# Side-chain choices for a minibinder against a Eubacteriales eL8-family protein

The target is a ribosomal protein eL8/eL30/eS12/Gadd45 domain-containing protein from Eubacteriales.

Target sequence: MKDKVFNYLGLAARGRLIVNGYNTCIFMAGKGKIKLIIMAEDLSENSAKKMIKLAKSRNIPYRVYGDKESLSHITGRTDSGIFGITDENITKVILEEIDHKKS

Starting minibinder sequence: PPPSGGGSAGDRRLERRAWRIIRRLKRKMERALRRAERARKAGDKRAADRAYARLVRVVATMSRTYRRIARAEARIAAS

Predicted structure:
């Protein structure tokens, strides 16, 4: 069953507003194109540490949400627990939905 | 970004038009997202639902338009 965060992530994927994978996210972050990094709960510690270092160095917000299977299903990707959102407006909504669940 | 290369003039014109449509659709998407945010903050559930429905429709059109671009690029590459 989808939640609102996954609904927006699915829309981002259909709208070509999401990229996935460590190398692509590094490349796109270097161009200033990444507005939010989403990491799966089951991402390896080494991969998570690398992405957090990148996010911090570029002042990119990051969140841990979902698992690899769920994120892969909603985005149509099969081998990544790392996603970069490239649109500022959908980023705001995704962050609000994630952060509201914590309140 | 739109590619360039050899191929039919008709396919290149189609692709340029489709990229213009994508830019317009992205603006519509931005407006729908802002409307949804305002409606949620105002506690107006019906307005939030309407803004979300509009967003779904805009993204569906974006998805179809991206497929048209991909087909035009494939024909250009094959020419």
């Amino acid at each position: 069953m989808k939640d609102k965060v996954f609904n927006y992530l699915g829309l981002a994927a259909r709208g070509r507003l999401i990229v996935n994978g460590y190398n692509t996210c590094i490349f796109m972050a270097g161009k200033g194109k990444i507005k939010l990094i989403i990491m799966a709960e089951d991402l390896s510690e080494n991969s998570a540490k690398k992405m957090i270092k990148l996010a911090k160095s570029r002042n990119i917000p990051y969140r841990v949400y979902g698992d690899k299977e769920s994120l892969s299903h909603i985005t149509g990707r099969t081998d990544s627990g790392i996603f970069g959102i490239t649109d500022e407006n959908i980023t705001k909504v995704i962050l609000e939905e994630i952060d509201h669940k914590k309140s | 970004p739109p590619p360039s290369g050899g191929g039919s003039a008709g396919d290149r014109r189609l692709e340029r038009r489709a990229w213009r449509i994508i830019r317009r659709l992205k603006r519509k998407m931005e407006r729908a997202l802002r409307r949804a945010e305002r409606a949620r903050k105002a506690g107006d559930k019906r307005a939030a639902d309407r803004a979300y429905a509009r967003l779904v429709r805009v993204v569906a059109t974006m998805s179809r338009t991206y497929r048209r671009i991909a087909r035009a690029e494939a024909r250009i590459a094959a020419s």

All structures and outcomes here are computed predictions, and none has been confirmed by experiment.

## 1. Glutamate 30 to asparagine

Once binder glutamate 30 is mutated to asparagine, the predicted interaction with the target is strengthened. Glu30, on the binder's first helix, rests against target Asn89 and puts a negative charge near target Asp87. Asn30 keeps the packing, adds a hydrogen bond to Asn89 and carries no charge.

Both the relief of repulsion and the new bond could contribute, and this mutation cannot separate them. The candidate becomes the template, meaning the best design so far, on which the next mutation is made.

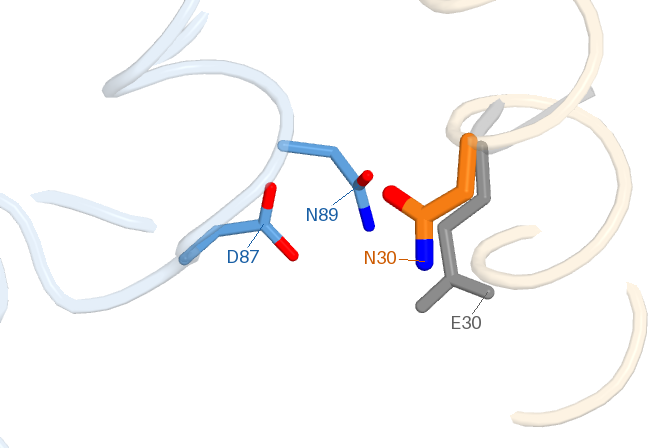
Glutamate 30 to asparagine beside target Asp87 and Asn89, with the old side chain in gray, the new one in orange and target residues in blue. Dashes in these pictures mark polar contacts in a single prediction; a bond that most other predictions lack is treated as absent in the text.

## 2. Serine 63 to glutamate

Put simply, changing serine 63 to glutamate is predicted to make this binder stick to the target more tightly. Ser63, on the second helix, only grazes target Arg14. The longer glutamate lies against that arginine and forms a salt bridge with it, so reach and complementary charge probably both help. Glu63 joins the template.

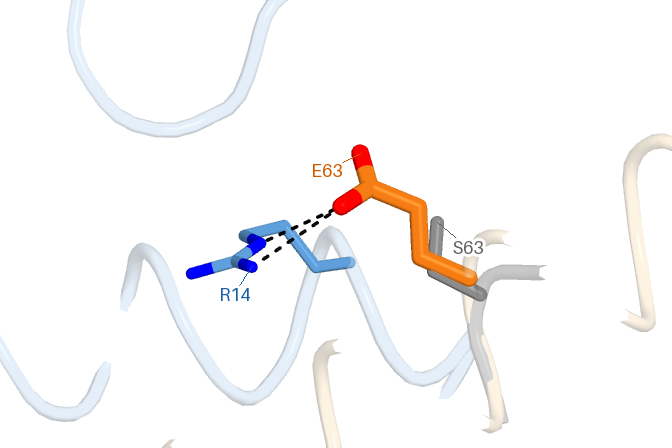
Serine 63 to glutamate, shown with target Arg14.

## 3. Alanine 70 to aspartate

Should alanine 70 be changed to aspartate, recognition of the target is expected to improve. Ala70, farther along the second helix, has no consistent contact with the target, whereas Asp70 forms a salt bridge with Arg16 in a target loop. The likely benefit is that an idle position now pairs with a positive charge. Asp70 is carried forward.

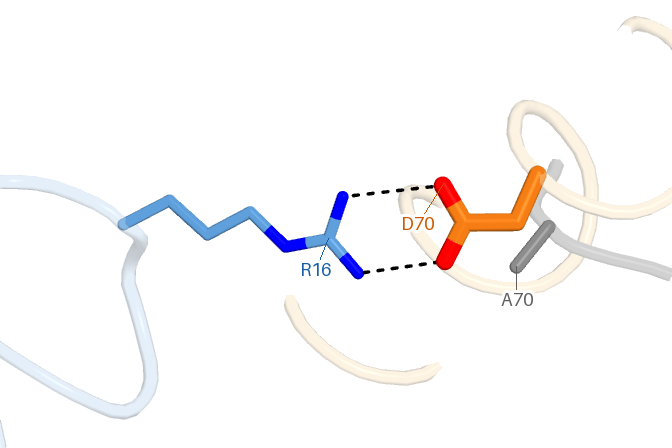
Alanine 70 to aspartate, shown with target Arg16.

## 4. Tyrosine 52 to phenylalanine

Judged against the template, the tyrosine 52 to phenylalanine candidate has a predicted hold that is neither firmer nor looser. Tyr52, on the second helix, sits against target Tyr8 and Leu11. Phenylalanine keeps those contacts and also meets target Asn7, which suggests that the tyrosine hydroxyl adds little. The template keeps Tyr52.

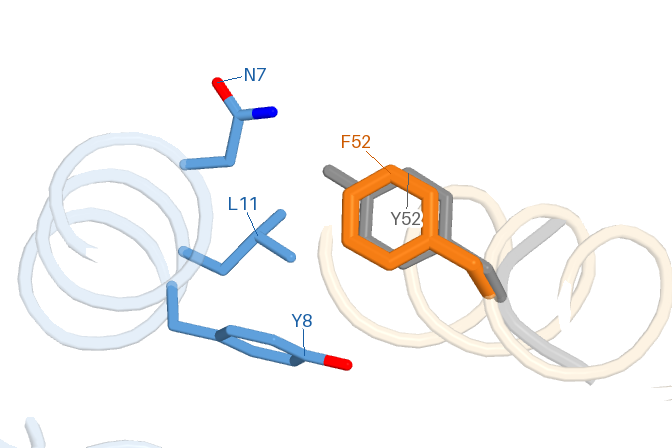
Tyrosine 52 to phenylalanine near target Asn7, Tyr8 and Leu11.

## 5. Leucine 33 to glycine

Once leucine 33 becomes glycine, the modelled interaction is severely undermined. From the first helix, Leu33 nestles against target Asn89, Ile90 and Val93. Glycine has no side chain to fill that space, and the binder adopts a different pose, with the Gly33 backbone hydrogen bonding to target Lys92.

Losing a hydrophobic anchor is a plausible cause, though glycine's flexibility may also unsettle the helix. Leu33 stays.

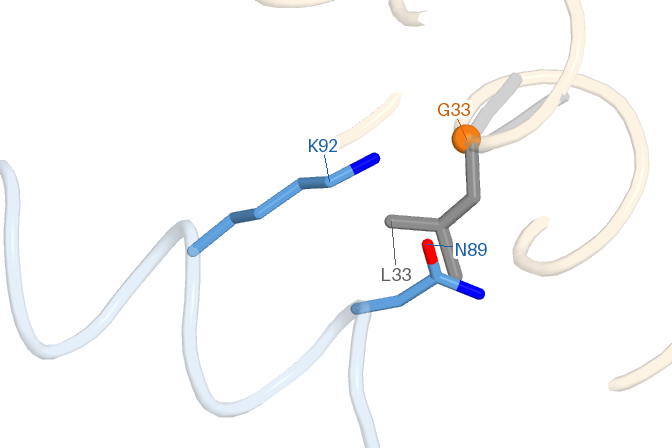
Leucine 33 to glycine with target Asn89 and Lys92, the old binder superimposed on the new pose.

## 6. Tyrosine 66 to phenylalanine

Mutating tyrosine 66 to phenylalanine is predicted to leave the binder sticking much as before. Tyr66, on the second helix, covers target Gly15 and Arg16 and hydrogen bonds to the Gly15 backbone. Phenylalanine gives up the bond but preserves the packing, so the ring seems to matter more than its hydroxyl. The template is unchanged.

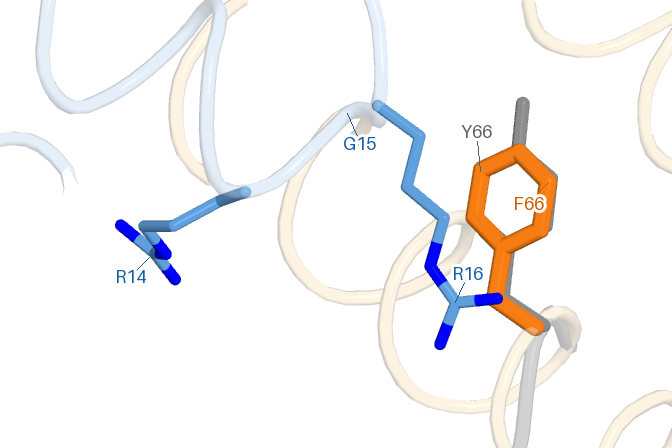
Tyrosine 66 to phenylalanine alongside target Arg14, Gly15 and Arg16.

## 7. Glutamate 63 to tyrosine

Should glutamate 63 be changed to tyrosine, predicted recognition deteriorates sharply. Tyr63 still leans on target Arg14, but a neutral ring cannot make the salt bridge. Small serine and bulky tyrosine both fare worse than glutamate, which points to charge as the useful property. Awkward bulk may add to tyrosine's cost. Glu63 is retained.

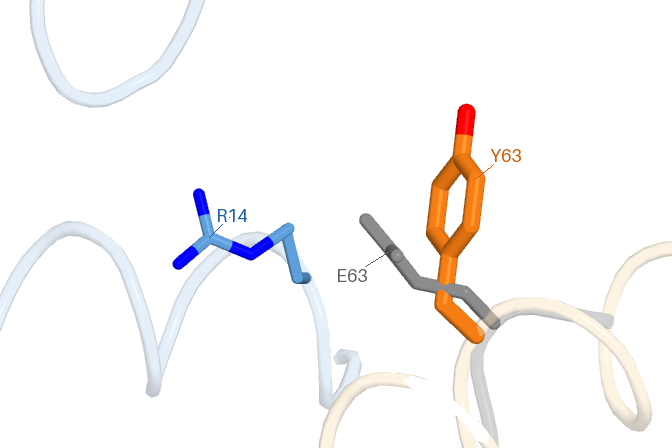
Glutamate 63 to tyrosine next to target Arg14.

## 8. Lysine 26 to threonine

Compared with the template, the lysine 26 to threonine candidate has about the same computed hold. Lys26, on the first helix, only brushes target Leu17, and threonine makes no lasting contact. Elsewhere, binder Glu37 comes to rest against target Glu96, without evident benefit. Position 26 looks peripheral, and the mutation is not kept.

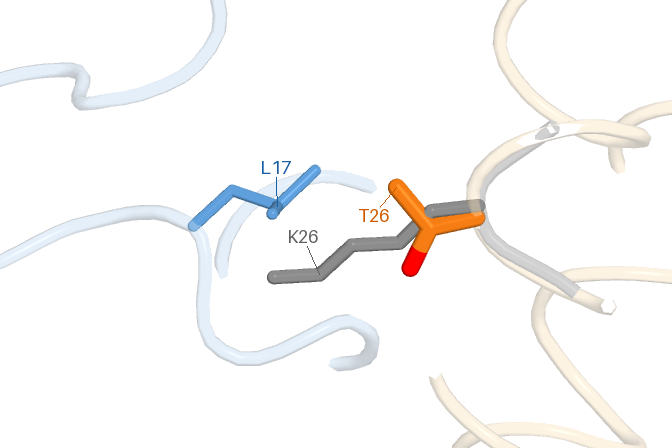
Lysine 26 to threonine, shown with target Leu17.

## 9. Methionine 29 to leucine

Once methionine 29 is changed to leucine, the predicted interaction is essentially preserved. Met29 reaches from the first helix to target Leu17, which the shorter, branched leucine hardly meets. That hydrophobic contact apparently can be thinned at little cost. Met29 remains in the template.

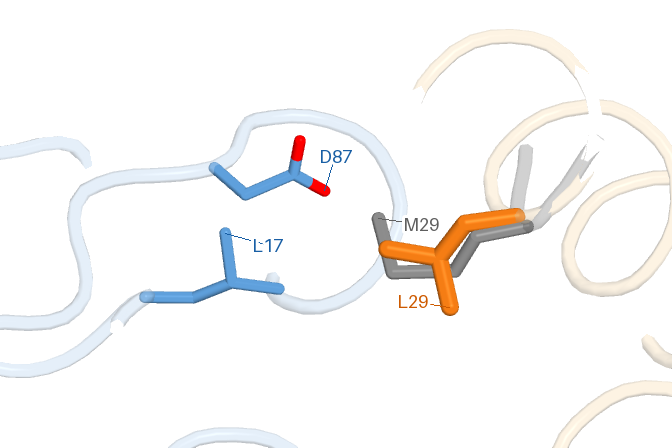
Methionine 29 to leucine near target Leu17 and Asp87.

## 10. Tyrosine 52 to aspartate

In short, changing tyrosine 52 to aspartate is expected to leave the binder sticking about as tightly as before. The ring's packing against target Tyr8 and Leu11 disappears, and Asp52 hydrogen bonds to Tyr8 instead. The polar bond may offset the lost packing, or the position may contribute little either way. The template keeps tyrosine.

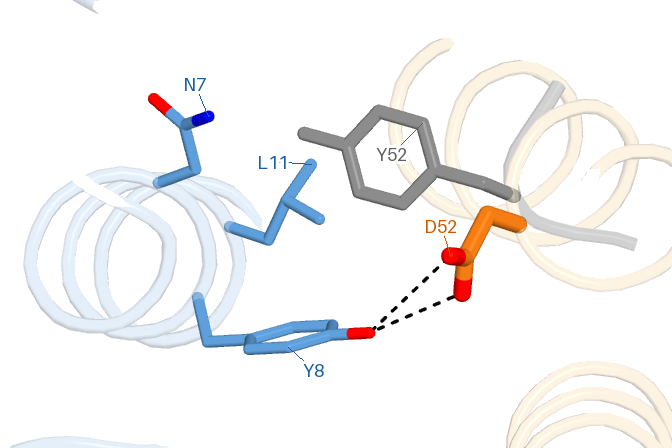
Tyrosine 52 to aspartate with target Asn7, Tyr8 and Leu11.

## 11. Threonine 65 to isoleucine

Should threonine 65 be mutated to isoleucine, recognition is predicted to continue largely unaltered. Neither residue at this second-helix position makes steady contact with the target, so the added hydrophobic surface presumably has no partner. Thr65 stays.

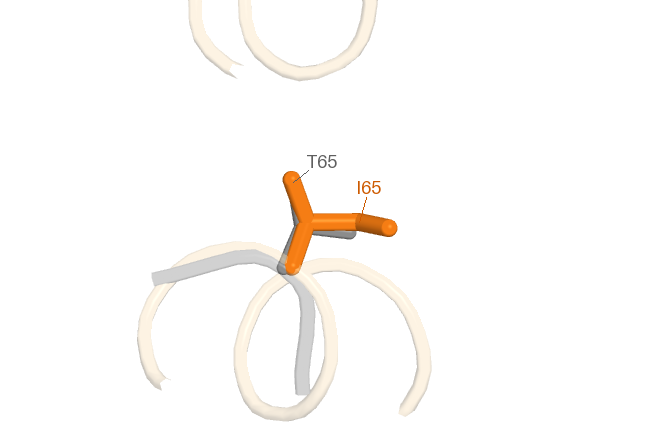
Threonine 65 to isoleucine, with no target residue near enough to draw.

## 12. Arginine 40 to leucine

Judged against the template, the arginine 40 to leucine candidate has a firmer predicted hold. Arg40, on the first helix, forms a salt bridge with target Glu96, whereas Leu40 packs against target Glu96 and Glu97. The neighbors adjust too: binder Lys41 now lies against Glu96 and takes over the salt bridge, while binder Glu37 settles against target Lys92.

Glutamate has a nonpolar stretch beneath its charged tip, which can suit a leucine. The gain may therefore come from adding packing while a neighbor supplies the charge pair. Leu40 enters the template.

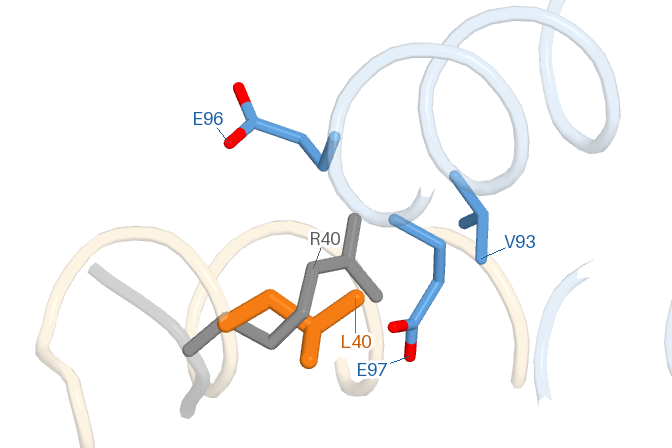
Arginine 40 to leucine with target Val93, Glu96 and Glu97, the old binder superimposed on the new pose.

## 13. Arginine 34 to methionine

With arginine 34 changed to methionine, the modelled interaction stays much as in the template. Both side chains merely skim target Asn89 from the first helix, so the positive charge here seems to do little for the interface. Arg34 is left in place.

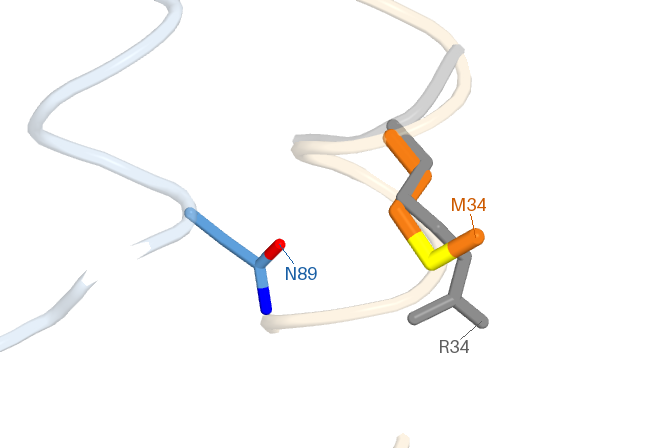
Arginine 34 to methionine beside target Asn89.

## 14. Lysine 41 to arginine

Put simply, mutating lysine 41 to arginine makes no real difference to how tightly the binder is predicted to stick. Arginine reproduces both the packing and the salt bridge with target Glu96. Either long, positive side chain appears to serve, and the template keeps Lys41.

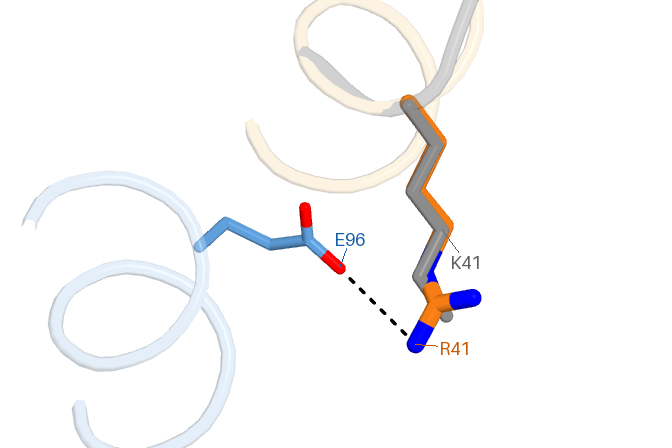
Lysine 41 to arginine, shown with target Glu96.

## 15. Leucine 33 to tryptophan

Should leucine 33 be changed to tryptophan, recognition is expected to deteriorate. Trp33 keeps leucine's contacts with target Asn89, Ile90 and Val93 and extends to target Tyr8 and Leu11. Along the helix, however, binder Leu40 loses target Glu97 and binder Lys41 loses its salt bridge to target Glu96. Binder Glu37 also no longer sits near the like charge of Glu96, but any relief is evidently too small.

The large ring may prop this stretch of helix away from the target, so touching more residues locally need not help overall. Leu33 is retained.

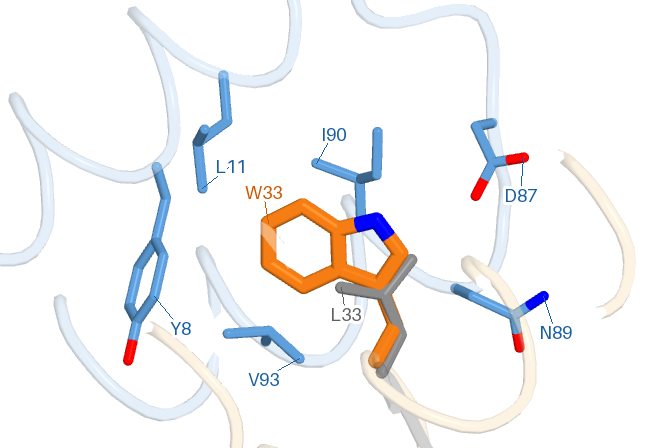
Leucine 33 to tryptophan among target Tyr8, Leu11, Asp87, Asn89, Ile90 and Val93.

## 16. Valine 59 to serine

Next to the template, the valine 59 to serine candidate has a computed hold that is neither firmer nor looser. Val59, on the second helix, touches target Leu11 and Arg14, and serine keeps only Arg14. Binder Val56 also loses Leu11, and binder Lys45 approaches the like charge of target Lys4. These changes look unfavorable, so the contacts do not explain the tolerance. Val59 stays.

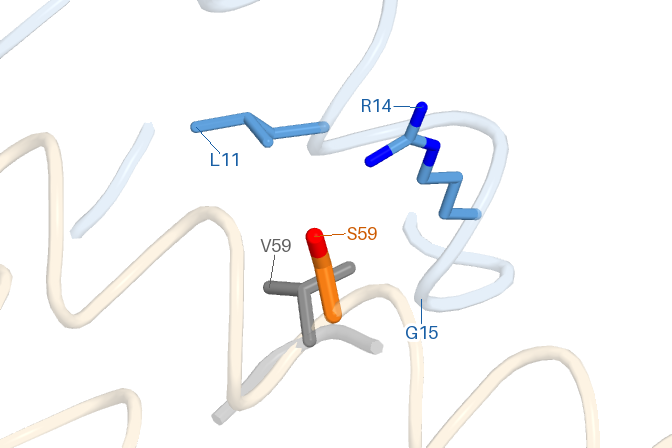
Valine 59 to serine near target Leu11, Arg14 and Gly15.

## 17. Aspartate 49 to serine

Once aspartate 49 is mutated to serine, the predicted interaction is about as strong as before. Asp49, on the second helix, forms a salt bridge with target Lys4, while serine has no regular partner. That bridge seems dispensable, perhaps because water competes well for both charges. The template is unchanged.

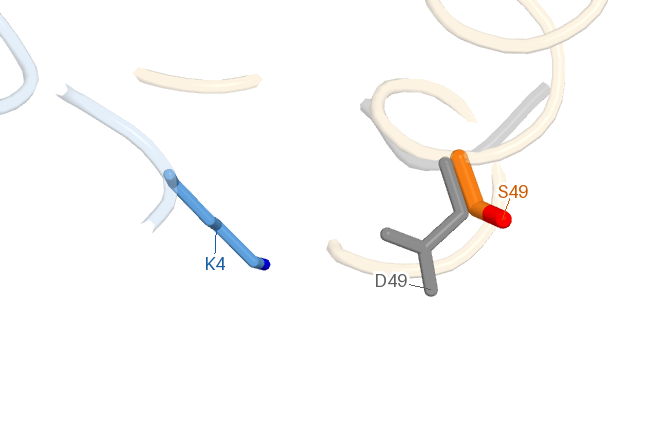
Aspartate 49 to serine, shown with target Lys4.

## 18. Aspartate 49 to proline

Changing aspartate 49 to proline is predicted to leave the binder sticking roughly as tightly. The bridge to target Lys4 goes again. Target Glu96 also loses both its salt bridge with binder Lys41 and its unfavorable closeness to binder Glu37, changes that may partly cancel. Proline usually disrupts helices, but may be tolerated here because it falls early in one. Asp49 remains.

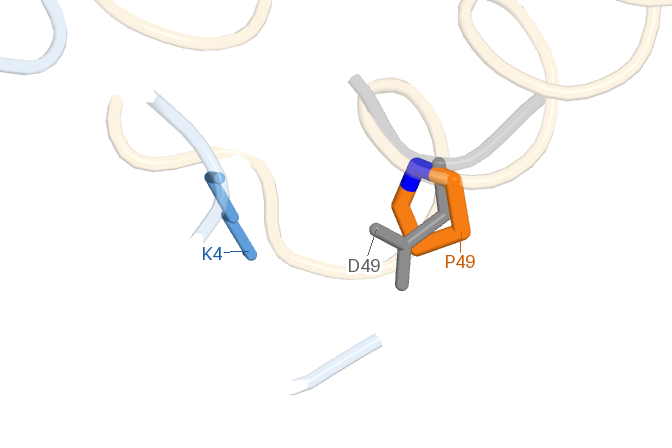
Aspartate 49 to proline beside target Lys4.

## 19. Tyrosine 52 to leucine

Judged against the template, the tyrosine 52 to leucine candidate has much the same predicted hold. In this template, Tyr52 contacts target Asn7, Tyr8 and Leu11, whereas leucine lies against target Lys4 and Tyr8. With phenylalanine and aspartate also tolerated, the position appears to need neither a ring nor a hydrophobic side chain. Tyr52 is kept.

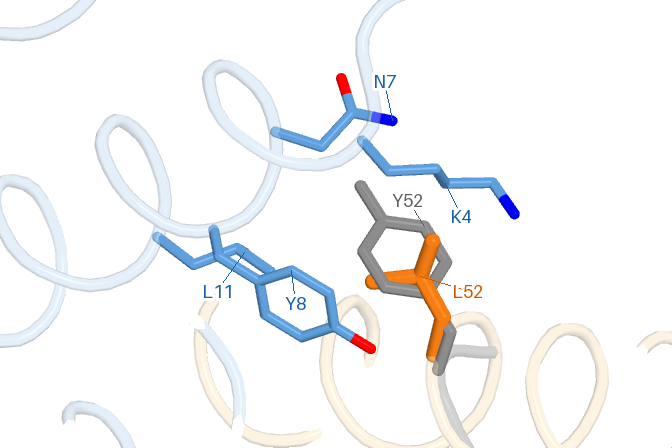
Tyrosine 52 to leucine with target Lys4, Asn7, Tyr8 and Leu11.

## The best design and what the target favors

Candidate 12 ranks highest, with predicted binding far better than the start. It combines glutamate 30 to asparagine, serine 63 to glutamate, alanine 70 to aspartate and arginine 40 to leucine.

Final sequence: PPPSGGGSAGDRRLERRAWRIIRRLKRKMNRALRRAERALKAGDKRAADRAYARLVRVVATMERTYRRIDRAEARIAAS

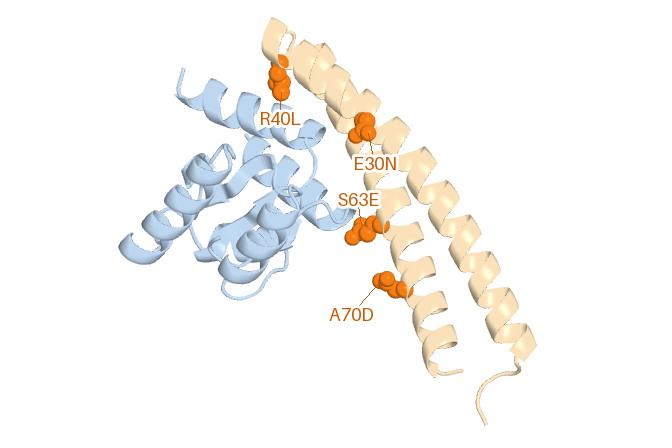
The whole final complex, with the target in pale blue, the binder in pale orange and side chains that differ from the start as orange spheres.

On the binder's first helix, the predictions favor a medium-sized hydrophobic residue at position 33, where leucine fits against target Asn89, Ile90 and Val93. They also favor a neutral hydrogen-bonding residue at 30, facing target Asn89, and leucine at 40, with lysine or arginine at 41 to pair with target Glu96.

On the second helix, they favor acidic residues at 63 and 70, opposite target Arg14 and Arg16. Either tyrosine or phenylalanine serves at 66. Binder Leu55 and Val56 pack against target Leu11, but neither is mutated, so their importance is untested. Binder positions 26, 29, 34, 49, 52, 59 and 65 tolerate the substitutions tried.

The predictions argue most strongly against glycine at 33 and tyrosine at 63. They also disfavor an oversized ring at 33 and a negative charge at 30, close to target Asp87.